The target is a bacterial universal stress protein: MYKDILLAVDLAHENTQSNAVASAVAFAQQFDARLHLITVVPDFGMSIVGGFFPPDYEKKVLEKAKNDLHSFSGKAIPEGLAVQHIVGHGAAYREILRYAEETKCDLIVMASHRPEVSDHLIGPNTMKVVGHANCSVLVVRS

The starting binder is a 76-residue minibinder: GDNELVIDYKYYRDPETGKKRIKYLKIKAGGNQRFLFVAKDKEKEIVEAFEKLFSDYEEVERLEDDLKVFVVYRRK

The predicted pose of the binder on its target:
């Protein structure tokens, strides 16, 4: 039975996350599981402007992401569930896989933003998570 | 809508053992589609968990092929 569920959320596109959140909540309620809510901030060294930011800017962006994640969680997750909040920094799929391993999650839940062109077409980060995860992955269309 | 759940089981045949293994489940409820990619050796566990999650539903239709099973459930 599931004890720990990792839910990856994209805070830049909150409107597309509701179906994935609802699925993760339903699982967590049914199995009395802990929900690990993760959002990933991109590595600023990977952007055109990332090299121009002072070191304390990264800390401020990560702190804002944590505050935004807590706000999102308070609106989207029922109060009766045990919730851990995680802010990853770097490549989204790598941080999702790493925290799923560290928290020993039995299930990863994530949204898909791509239209279904074939039976199994999903986004590149989602494909990488599915291909490398050691636990089951639930992909929910937005 | 909310009263109907459709699960489409997609299998493949393990080339070493010849046995059917779950490739993924396509799950449709209330107009929303979900794809459950099952970890190796977790097929029975995840399927049972999903069936427990939707225990309020009963099977009303089933279509089977060698590597595909399509099941319609309706809320009791």

The site combines a target strand, Ser136 to Val140, with a neighbouring helical face carrying Ser23, Ala26, Phe27, Gln30 and Phe31. The binder's third strand pairs along that strand, with Gln33, Phe35 and Phe37 hydrogen-bonding backbone to backbone with target Arg141, Val139 and Val137. The binder's first helix lays Ala49, Phe50 and Leu53 against the helical face and Ile46 against target Tyr2. All structures and binding effects here are computed, not measured. Mutations are always in the binder, and each variant is built on the best design so far and compared with it.

The first variant carries p.Asn32Asp and p.Ala39Thr. Of the two, the starting design and this variant, the better predicted binder is the starting design, by far. In a loop, Asp32 keeps the hydrogen bond to target Asn19 but loses the packing against it. On the third strand, Thr39 touches target Cys135 and Ser136 as alanine did. The new charge or the branched side chain could be responsible.

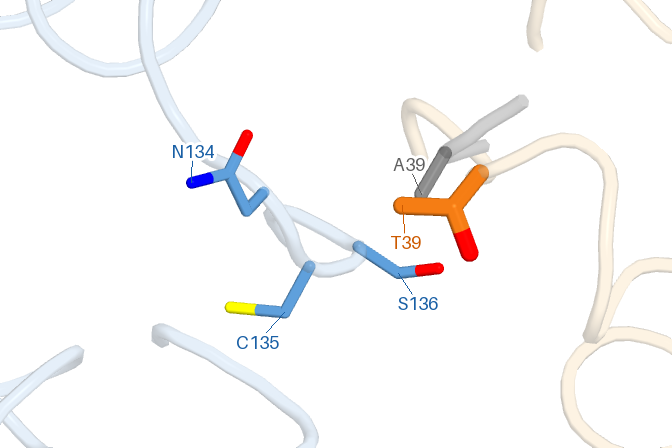
Close-up of p.Ala39Thr by target Asn134, Cys135 and Ser136, with the old side chain gray, the new one orange and target residues blue. Throughout, dashed lines are the polar contacts of just the one model drawn; the discussion ignores those that don't recur across predictions.

For the p.Arg34Ala variant, predicted binding improves. Arg34, on the third strand, hydrogen-bonded to target Ser23 and packed on Leu138 and Val140, which alanine only grazes. The binder shifts, however: its second strand gains a backbone pairing between Ile27 and target Ile122, Leu25 meets target Met127, and Glu4 bonds to target His120. Removing a long, charged side chain from a hydrophobic patch may let the binder settle better. The mutation is kept.

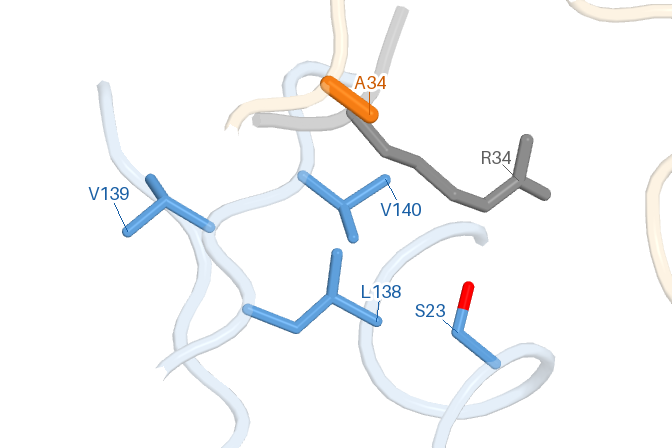
Close-up of p.Arg34Ala with target Ser23, Leu138, Val139 and Val140.

What p.Ala39Pro produces is tighter predicted binding. Since the shift, Ala39 has had no stable target contact, whereas proline packs on target Cys135 and Ser136. Its ring plausibly fills a gap and stiffens this end of the strand. Pro39 is carried forward.

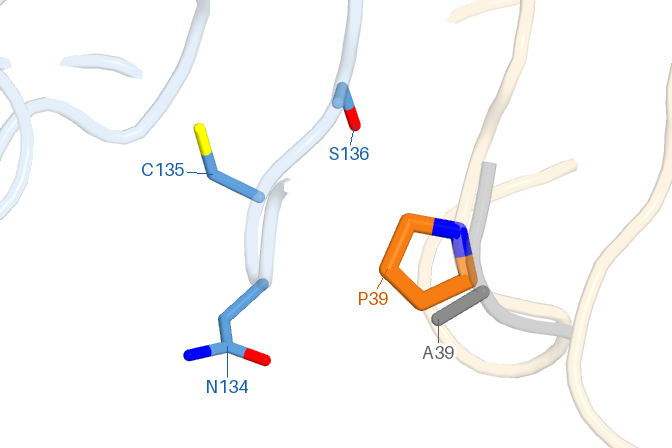
Close-up of p.Ala39Pro with target Asn134, Cys135 and Ser136.

Between the best design so far and a variant with p.Ala29Val and p.Glu45Gln, the better predicted binder is the existing design. Ala29, on the second strand, made backbone hydrogen bonds with target His120 and Arg141, and valine loses them, perhaps because its branches need more room. In the helix, Gln45 gives up glutamate's bond to the target Met1 backbone and its packing on Tyr2. Either loss could matter.

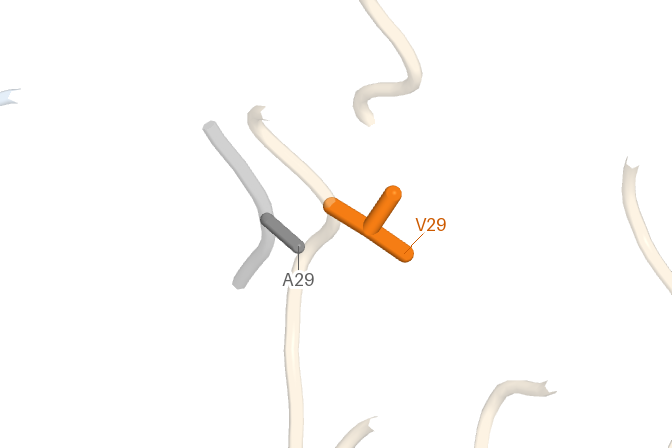
Close-up of p.Ala29Val, with the old binder laid onto the new pose and no target residue near enough to draw.

With p.Ala34Leu and p.Ala49Tyr, predicted binding deteriorates sharply. The model finds no reliable placement for the binder, so there are no new contacts to read. Ala34 sat lightly against the target strand and Ala49 packed on target Phe31. Crowding at either position is a reasonable guess.

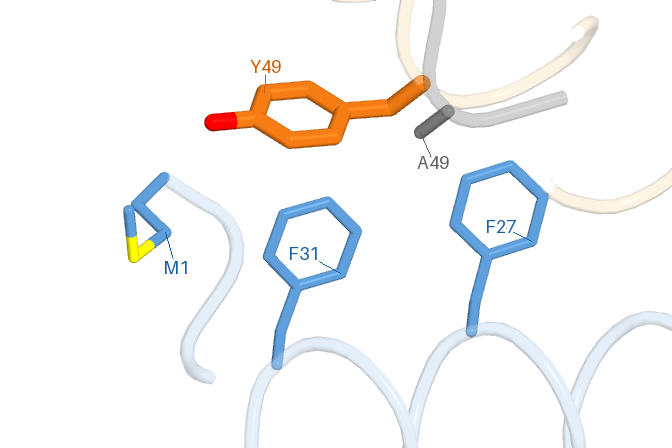
Close-up of p.Ala49Tyr with target Met1, Phe27 and Phe31.

Together, p.Leu36Ile and p.Leu53Ala produce much weaker predicted binding, and the bound arrangement is again uncertain. Leu36 packed from the third strand onto target Leu138, and Leu53 from the helix onto target Ala26, Phe27 and Gln30. Isoleucine reshapes one hydrophobic contact and alanine removes most of the other side chain, but their effects cannot be separated.

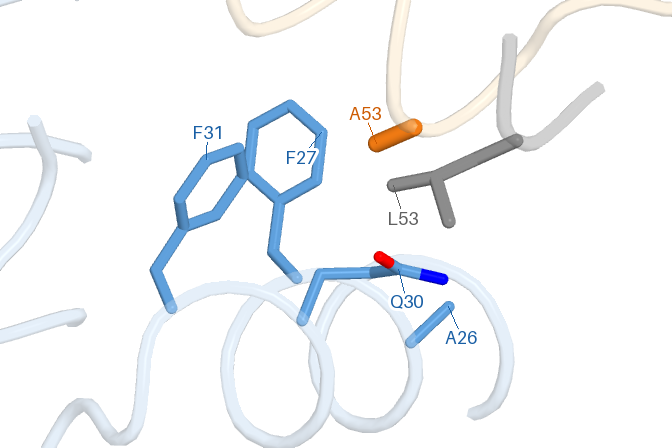
Close-up of p.Leu53Ala with target Ala26, Phe27, Gln30 and Phe31.

Set against the p.Phe54Leu variant, the best design so far is the better predicted binder. Phe54, in a loop after the helix, packed on target Ser23, Ala26 and Phe27, while leucine finds no lasting contact. The binder moves and loses the Glu4, Leu25 and Ile27 contacts gained earlier. The broad aromatic ring seems to hold the whole pose in place.

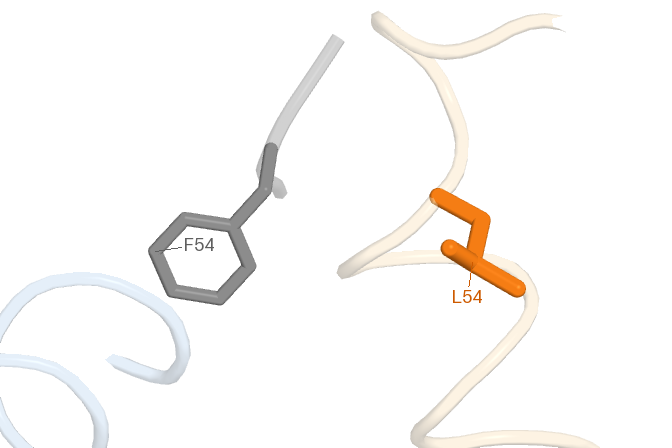
Close-up of p.Phe54Leu, with the old binder laid onto the new pose and no target residue near enough to draw.

For the variant with p.Glu45Gln and p.Val71Ile, binding is expected to improve. Neutral Gln45 packs on target Met1 in place of glutamate's hydrogen bond and Tyr2 contact. Position 71, on the fifth strand, has no regular target contact either way. Binder Ala34 now packs on target Val140, and Ala49 on target Phe27. Neither mutation can be credited alone, and both are kept. Since Gln45 is tolerated here, Val29 becomes the likelier cause of the earlier setback.

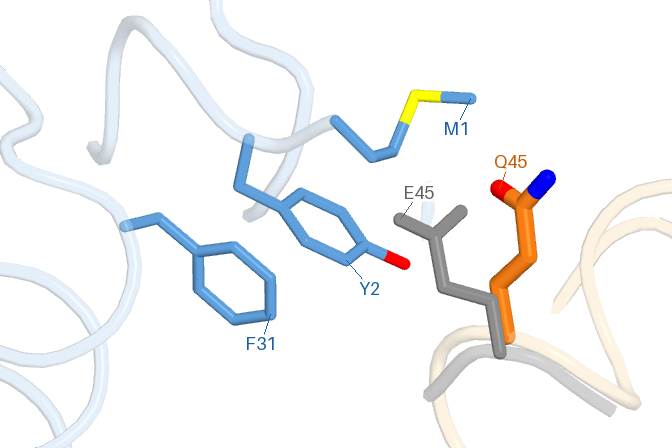
Close-up of p.Glu45Gln with target Met1, Tyr2 and Phe31.

What p.Gln33Val produces is essentially unaltered predicted binding. Valine, which suits strands, keeps the backbone pairing with target Arg141 and adds packing against it. Binder Lys26 and Lys28 gain contacts with target His120 and Asp119, and Ile27 switches its backbone partner from target Ile122 to Leu121. The Glu4 bond and Ile27's packing on target Met127 disappear. Gains and losses apparently cancel, and Gln33 stays.

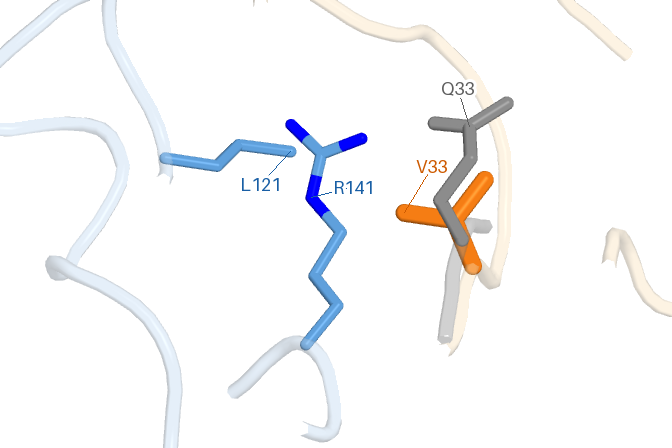
Close-up of p.Gln33Val with target Leu121 and Arg141.

Comparing the best design so far with a variant carrying p.Lys26Ala and p.Gly30Ala, the predictions strongly favor the former. On the second strand, Ala26 loses most of lysine's packing on target Leu121. Ala30 gains packing on target His120, but the Glu4 bond and Ala34's packing on target Val140 go. The lost lysine stem may matter, or the loop may need glycine's flexibility.

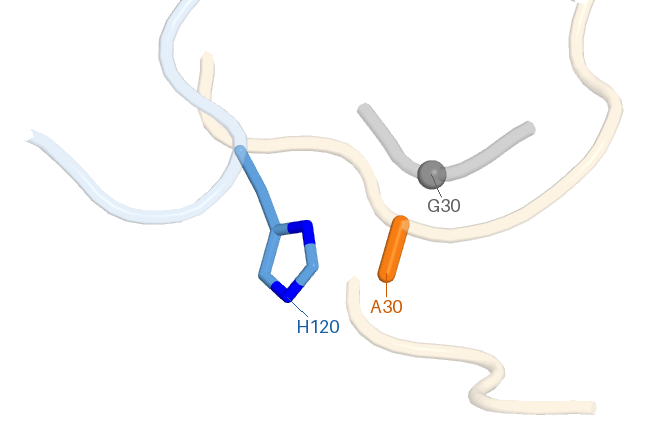
Close-up of p.Gly30Ala with target His120.

With p.Gln33Val and p.Asp65Glu, predicted binding persists about unchanged. Val33 again packs on target Arg141, with much the same exchange of contacts, and binder Arg21 bonds to the target Gly131 backbone. Loop position 65 stays acidic and makes no stable target contact. Neither mutation is adopted.

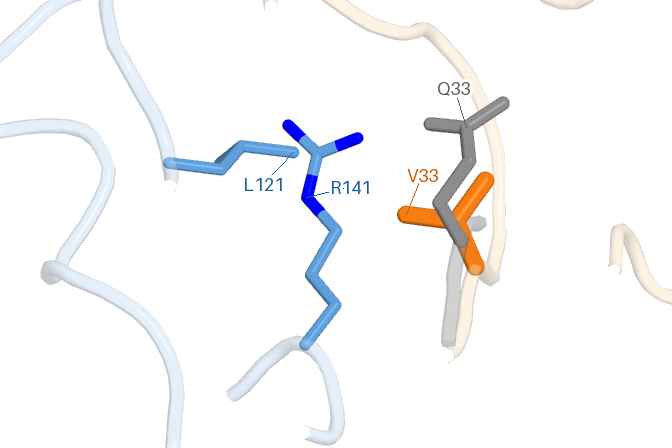
Close-up of p.Gln33Val with target Leu121 and Arg141.

Pairing p.Gln33Val with p.Ile46Ala produces tighter predicted binding. Val33 and Arg21 behave as in the previous variant. In the helix, Ile46 packed on target Tyr2, whereas alanine only brushes Tyr2 and Ser136. Because Val33 alone made little difference, the gain points to Ala46, at least in this combination. The contacts do not explain it, though a smaller, helix-favoring residue may seat the helix more comfortably. Both mutations are carried forward.

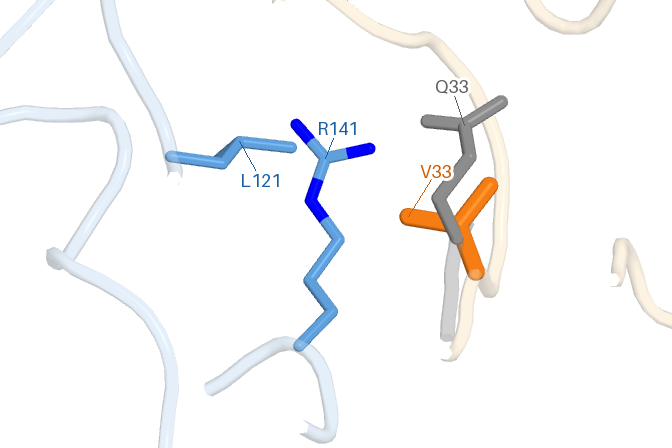
Close-up of p.Gln33Val with target Leu121 and Arg141.

Of the best design so far and a variant with p.Tyr9Phe and p.Glu43Asp, neither is the clearly better predicted binder. Position 9 on the first strand and position 43 in the helix have no sustained target contact before or after. Both mutations are left behind.

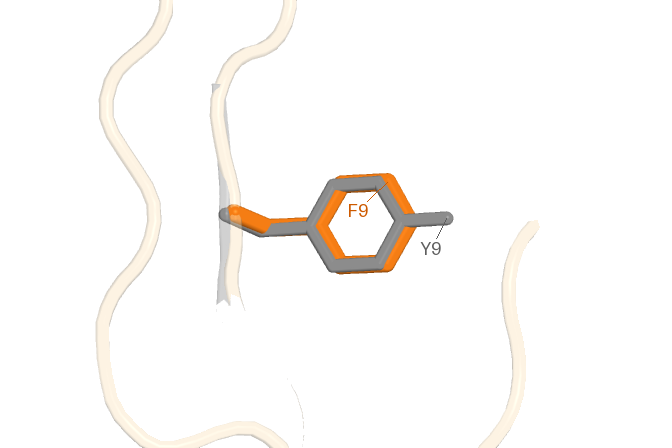
Close-up of p.Tyr9Phe, with no target residue near enough to draw.

For p.Tyr9Phe alone, predicted binding holds about level. The hydroxyl it removes had no regular partner on the target, so little changes and tyrosine stays.

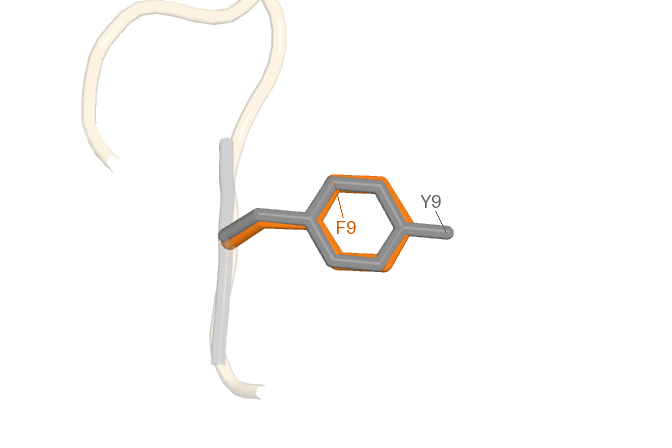
Close-up of p.Tyr9Phe, with no target residue near enough to draw.

By itself, p.Glu43Asp also leaves predicted binding much as it was. The side chain shortens, keeps its charge and still forms no stable target contact. The preceding double mutation therefore seems to hide no opposing effects, and Glu43 stays.

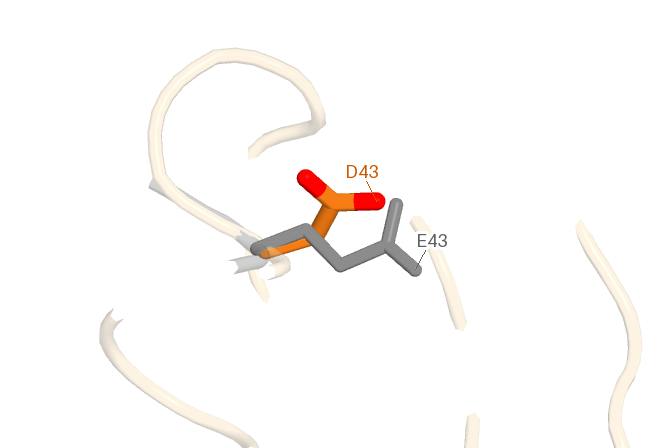
Close-up of p.Glu43Asp, with no target residue near enough to draw.

Between the best design so far and a variant with p.Leu25Ile and p.Glu43Asp, the predictions show no real preference. On the second strand, Leu25 only skimmed target Ile122 and Met127, while isoleucine packs on Met127. Asp43 still has no partner. The added contact brings no evident benefit, and neither mutation is kept.

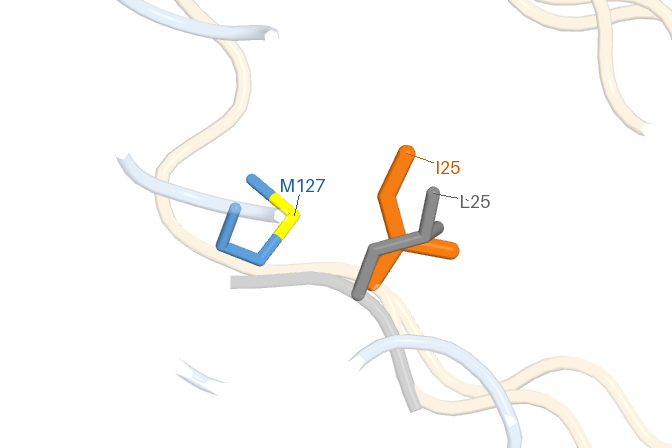
Close-up of p.Leu25Ile with target Met127.

The best design overall carries p.Gln33Val, p.Arg34Ala, p.Ala39Pro, p.Glu45Gln, p.Ile46Ala and p.Val71Ile. It is predicted to bind far better than the starting design, with a confidently modelled interface.

Its sequence is: GDNELVIDYKYYRDPETGKKRIKYLKIKAGGNVAFLFVPKDKEKQAVEAFEKLFSDYEEVERLEDDLKVFIVYRRK

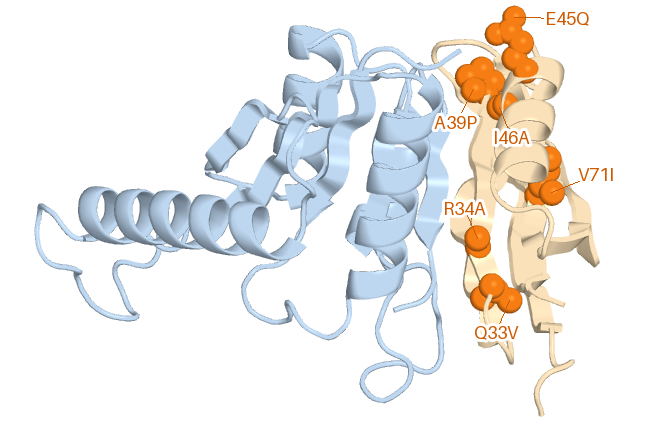
The whole final complex, with the target pale blue, the binder pale orange and side chains that differ from the start as orange spheres.

For this target, the predictions favor backbone pairing supported by hydrophobic packing. Binder Val33, Phe35 and Phe37 pair with target Arg141, Val139 and Val137, while binder Ile27 pairs with target Leu121. The two phenylalanines cover target Leu121, Ile122, Val130 and Val139, Leu36 rests on target Leu138, and proline suits position 39 beside target Cys135 and Ser136. Around target Phe27, the favored side chains are large and hydrophobic, as in binder Phe50, Leu53 and especially Phe54. At the rim, binder Arg21 and Lys68 hydrogen-bond to the target backbone.

Elsewhere the predictions favor leaving room, with alanine at binder position 34 and, alongside Val33, at 46. They argue against arginine at 34 and leucine at 54. On the less certain evidence of paired mutations, they also discourage enlarging Ala29, Gly30, Ala34 or Ala49, trimming Lys26 or Leu53, and introducing Asp32, Ile36 or Thr39. Conservative changes at positions 9, 25, 43 and 65 offer little predicted gain.